# Substitutions in a minibinder against a Nocardiaceae ANTAR domain-containing protein

The target was an ANTAR domain-containing protein from Nocardiaceae.

Target sequence: MTSRGPASRTDLDIATGVLVGVRGGSVAQAVEDLLATARDNRVSLFELSRTVITIAEGRDGGEPETRRVALARWGTALATEEELIGS

Starting minibinder sequence: PTPEEVLRALLSYRSKSVKRVLRSALRGLIKAVRNGGDVREVANKALKDLVEVGVKEGFGTFFFAHAFRMERMLLVLADRGKIKELEKLEKLV

Folding the sequences together gives this model.
């Protein structure tokens, strides 16, 4: 998932899947978490979604502020897989 | 859910591309475990390929949730050297 033009609704669908996949819960809970996080931190929902995907794929990238927001909110959840693999 | 259940959820999409990616990933992981190869690289490529298939074929959040879960589960199995479990999954594809 390297280049697909501007962040879009597809990124939201994928990021929602990421959050459900790595931590469980409902699609609705994941969507609300993304929406609230974007709203509370005044970042683009679609850019936040793309950033979550990038982090989950183990890639660098995304807007620095948006990446900081995503890591602050979901960094532990997304890093849990690395911890399991490392042990 | 078990790795088998997640795999079957992905196969339920009846996509030749999904099957191809999963088969290639499982064979690659088995080879990497046997030969000391880079299991993380193989699993990451499989995830990238599954996401591309999902976008191209218009699959929704349920597909992507299972794709990310599958990659994580396969990586854990491969990192722990669970060749028999990987082979069991490969036979389902």

No binding was measured; every structure and outcome described here was predicted by computation.

## Binder helix 4 and its neighbouring helix

The first mutant, A65->L/D79->E, altered helix 4 of the starting design, which had no reliable bound model and thus no assignable contacts. The predicted effect on affinity was detrimental, and the starting design remained the parent, the best design so far. The mutant could not be placed reliably either, leaving the loss unexplained.

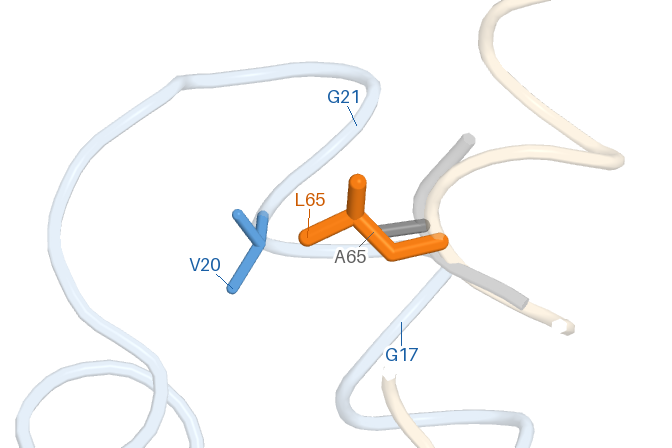
A65->L near target G17, V20 and G21, with the old side chain gray, the new one orange and target residues blue. In every panel, a dashed line is a polar contact in that particular model; the description keeps to bonds found in a majority of the models.

E52->R/R69->K reversed a charge on helix 3 and exchanged basic residues on helix 4, again without known contacts. The prediction was that this mutant might well bind about as tightly as the parent. Its placement remained uncertain, and it was not retained.

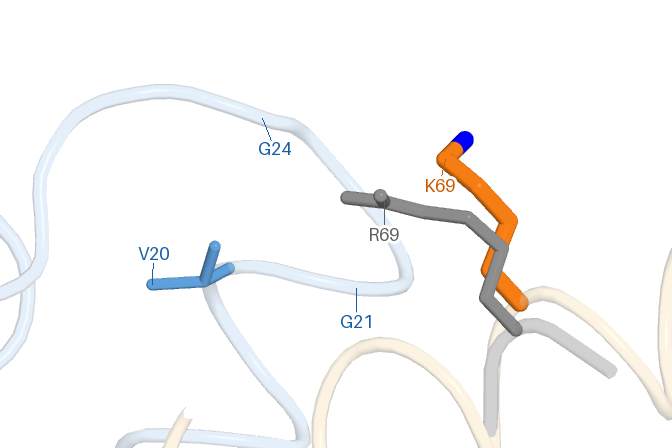
R69->K near target V20, G21 and G24.

R80->K shortened a basic helix 4 side chain with no assigned partner. It left the modelled hold on the target much as it was. No dependable binding arrangement emerged, and the parent was kept.

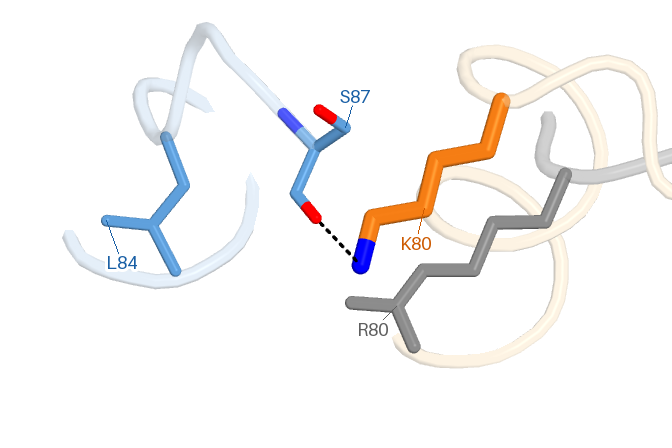
R80->K near target L84 and S87.

F68->I/R72->H replaced two large helix 4 residues whose partners were likewise unresolved. Predicted binding was diminished, and the pair was discarded. Without a trustworthy complex, no structural cause could be given.

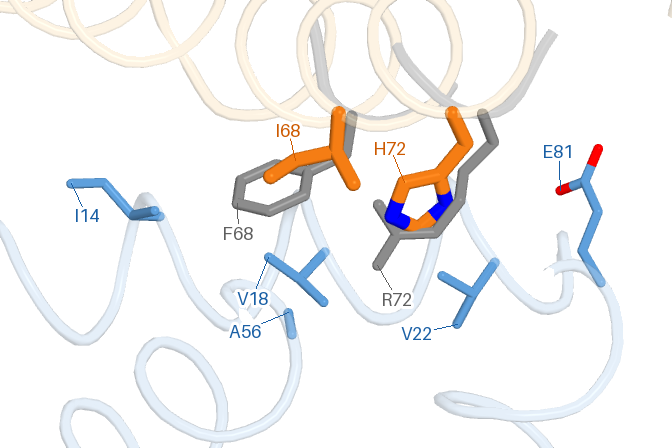
F68->I/R72->H near target I14, V18, V22, A56 and E81.

D79->K reversed the charge of a helix 4 aspartate with undefined contacts. In the predictions it seemed to help binding greatly, and this mutant became the parent. The complex could now be modelled with confidence, with binder K79 forming a salt bridge to target E81. Replacing repulsion with attraction probably explained the gain, consistent with the poorer result of the earlier mutant that kept this position acidic.

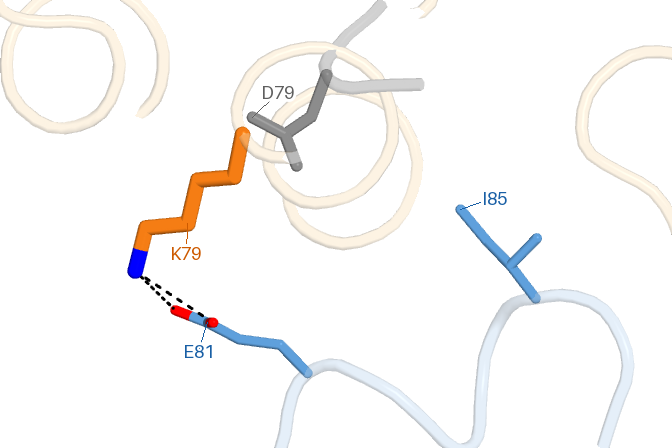
D79->K near target E81 and I85.

## The helical surface around target G17 and G21

F68->Y/R69->K changed two helix 4 residues. Binder F68 had rested against target V18, G21, V22, A56 and L78, while binder R69 had hydrogen-bonded to the backbone of target V20 and G21. The computed effect on binding was strongly unfavorable, and the parent stood. The mutant had no well-defined bound position. A tyrosine hydroxyl may have suited the nonpolar patch poorly, or lysine may have failed to reproduce arginine's hydrogen bonds.

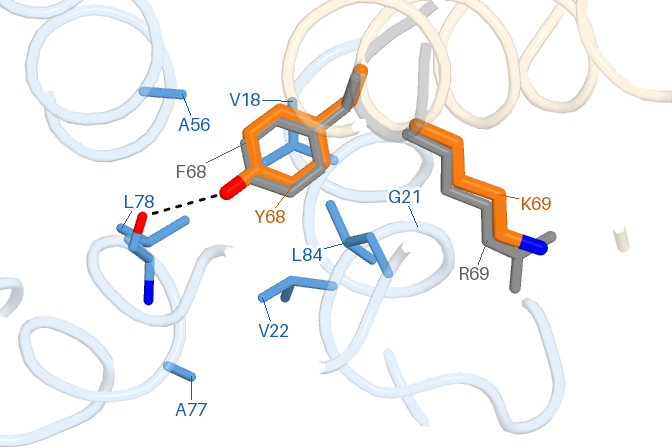
F68->Y/R69->K near target V18, G21, V22, A56 and L78.

N44->L/A65->G replaced a helix 3 asparagine lying against target E57 and a helix 4 alanine lying against target G17 and V20. The expected effect on affinity was severely detrimental, and neither substitution was kept. Both new residues only grazed the target, and packing was lost between binder L47, V55 and F68 and target A56, I14 and G21, respectively. Both helices appeared to sit less closely, although this mutant alone could not apportion the cause.

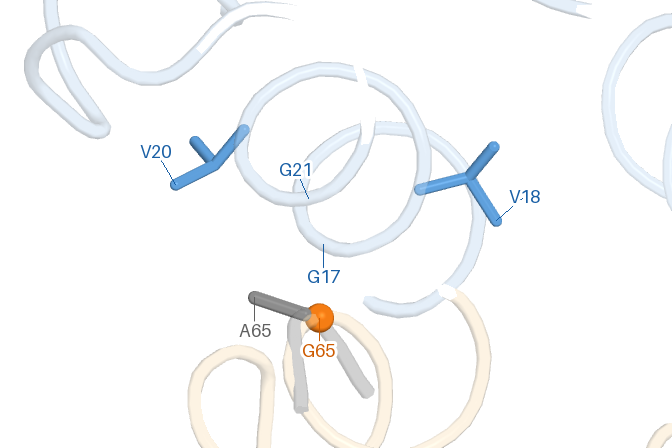
A65->G near target G17, V18, V20 and G21.

A65->G was then made singly, removing the methyl group that met target G17 and V20. Taken alone, it was predicted to bind less tightly than the parent and was set aside. Glycine made only marginal contact, while binder F62 lost its packing with target V27, and binder F68 with target G21. Alanine probably filled the shallow space over target G17 and stabilized the binder's helix. The larger loss in the double mutant suggested that N44->L had carried its own cost.

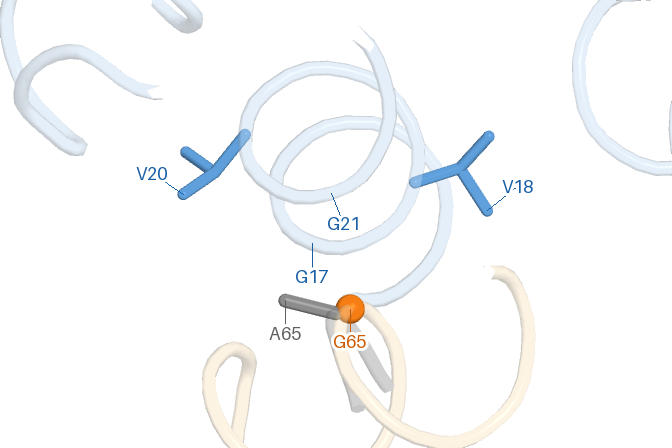
A65->G beside target G17, V18, V20 and G21.

## Binder helix 3 and the region around target E57

K48->R replaced a helix 3 lysine that leaned on target E57. It left the predicted hold on the target tighter, and was carried forward into the new parent. Binder R48 retained that contact, hydrogen-bonded to the backbone of target E57 and reached target R59. Its broader guanidinium group may have fitted this helix end and loop better than lysine did, at least in this parent.

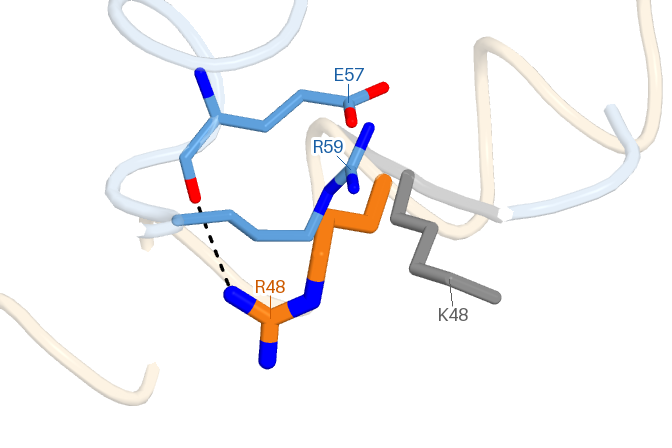
K48->R near target E57 and R59.

N44->K placed a positive charge where asparagine had met target E57. Predicted binding was essentially preserved, and the parent was unchanged. Binder K44 hydrogen-bonded to the backbone of target A56, and binder T61 to that of target D13. These bonds may merely have offset the lost asparagine packing.

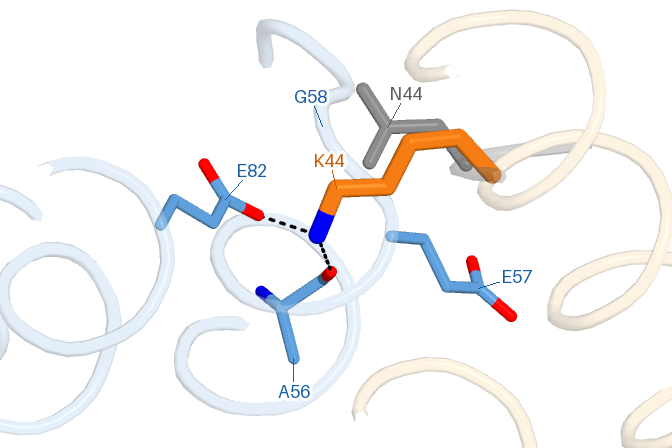
N44->K near target A56, E57, G58 and E82.

R40->K/L47->E altered a helix 3 arginine salt-bridged to target E81 and a leucine covering target A56 and E57. In the model it seemed to hurt binding badly, and it was rejected. Binder K40 found no stable partner, binder E47 scarcely reached the target, and binder R48 lost its packing with target R59. Lysine may have been too short to preserve the bridge, and glutamate may have been repelled by target E57; the two effects were not separated.

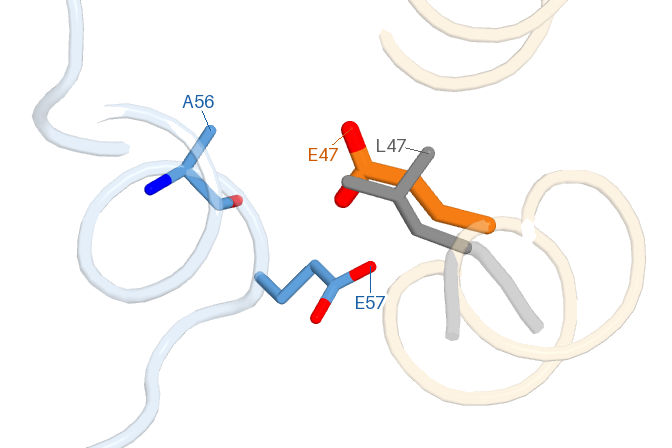
L47->E near target A56 and E57.

E52->A truncated a helix 3 glutamate that only brushed target M1. Its computed effect on binding was approximately null, and it was not adopted. The alanine made no persistent contact, suggesting a peripheral position.

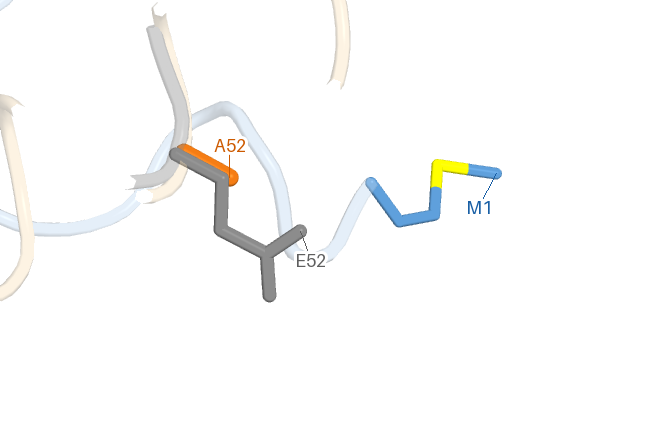
E52->A near target M1.

N44->L/R48->W put hydrophobic residues at two positions contacting target E57, with the arginine also touching target R59. The predicted effect on affinity was highly detrimental, and the parent was retained. No reliable complex was obtained. Bulky nonpolar groups plausibly suited this charged edge poorly, but tryptophan could not be singled out, particularly as N44->L had featured in an earlier large loss.

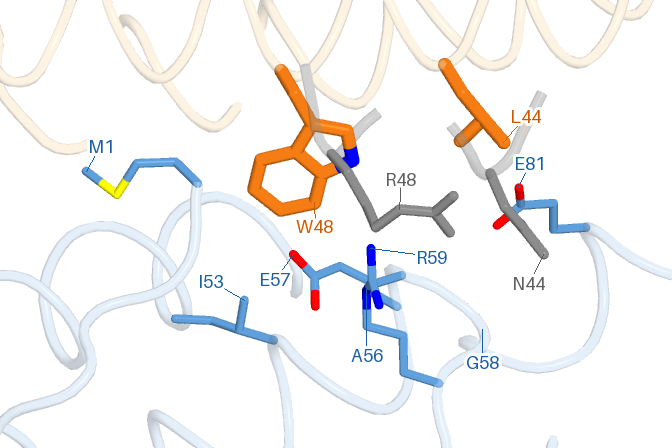
N44->L/R48->W near target I53, A56, E57, G58 and R59.

## The nonpolar face and its margins

F64->N/F68->L removed two aromatic rings from helix 4, the first against target I14 and the second against target V18, V22, A56 and L78. The model indicated that this mutant might well bind far less tightly than the parent, and it was dropped. Its position on the target became uncertain, probably through loss of hydrophobic coverage. Every mutant replacing binder F68 had fared worse, although none changed it alone.

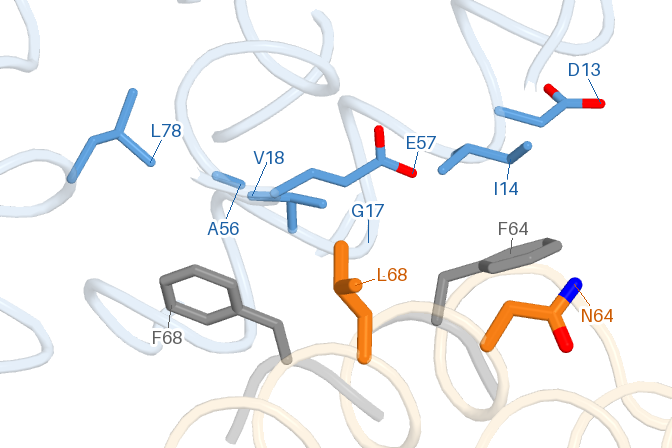
F64->N/F68->L near target I14, G17, V18, A56 and L78.

L77->M exchanged a helix 4 leucine touching target I85 for a more flexible residue. It left the expected hold on the target about as it was, and was not carried forward. Methionine had no lasting contact, the salt bridge from binder R40 to target E81 disappeared, and binder V55 and V76 parted from target T10 and I85, respectively. These losses did not explain the neutral outcome.

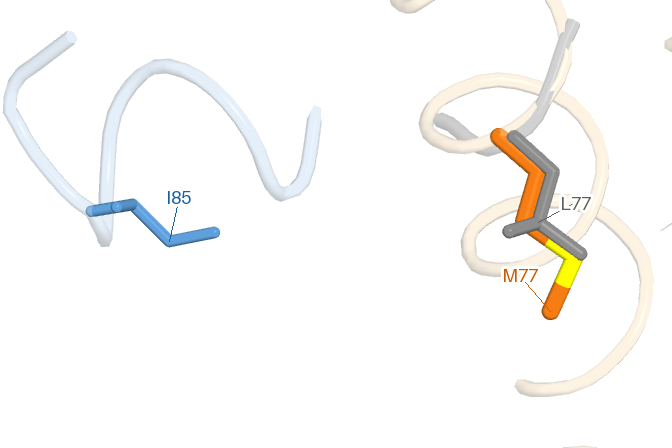
L77->M near target I85.

L47->I/F62->M altered the helix 3 leucine against target A56 and E57 and the helix 4 phenylalanine against target V27. Predicted binding was greatly enhanced, and this mutant became the parent. Both new side chains touched the target only lightly, but binder R48 and T61 gained hydrogen bonds to the backbone of target G58 and D13, respectively. Against this, binder R48 approached the like charge of target R59, and binder N44, F68 and R72 lost contacts with target E57, V22 and L78, respectively. The helices may have settled into a better overall fit, though the contacts explained this only partly and neither substitution could be credited alone.

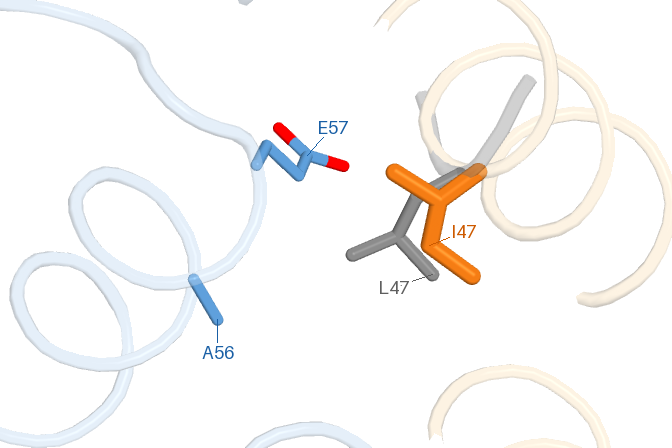
L47->I near target A56 and E57.

R48->S shortened the helix 3 arginine that bonded to the backbone of target E57 and G58 and lay beside target R59. It seemed not to matter for predicted binding, and the parent was kept. Serine made only glancing contact. Binder R72 traded backbone bonds with target V22 and A77 for one with target L78, binder F68 and V76 gained packing with target E57 and I85, respectively, and binder K79 lost its packing with target E81. These shifts, with relief of repulsion from target R59, may have compensated for the missing arginine.

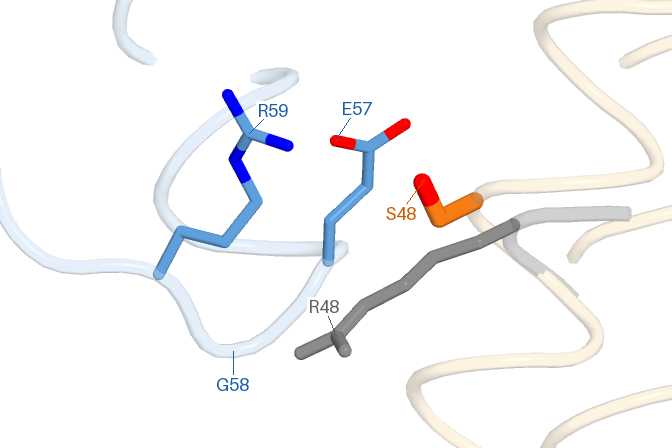
R48->S near target E57, G58 and R59.

## The interface as a whole

The best design was L47->I/K48->R/F62->M/D79->K, which had a confidently modelled interface and was predicted to bind far better than the starting design.

Final sequence: PTPEEVLRALLSYRSKSVKRVLRSALRGLIKAVRNGGDVREVANKAIRDLVEVGVKEGFGTMFFAHAFRMERMLLVLAKRGKIKELEKLEKLV

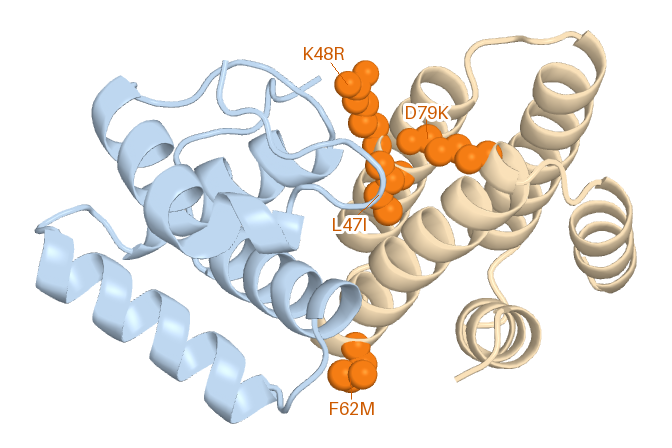
The final complex, with the target pale blue, the binder pale orange and side chains differing from the start shown as orange spheres.

The predictions favored a nonpolar centre, with binder V51 and F64 against target I14, binder F68 against target V18 and A56, and a small alanine at binder position 65 over target G17 and V20. Around it, polar side chains bonded to the target backbone: binder T61 to target D13, binder R69 to target V20 and G21, and binder R72 to target V22 and A77. Of these positions, only 65 was varied alone.

Near target E81, the predictions favored positive charge, most clearly lysine at binder position 79. In the final model, binder R40 supplied the salt bridge while binder L75, V76 and K79 lay against that glutamate. Binder I47 and M62 were favored as a pair. Arginine outperformed lysine at binder position 48, although serine served about as well once that pair was present.

The predictions argued against an acid at binder position 79 and glycine at 65. Less directly, because the evidence came from double mutants, they disfavored replacing binder F64 or F68, placing an acid at position 47, and putting bulky hydrophobic residues at positions 44 and 48.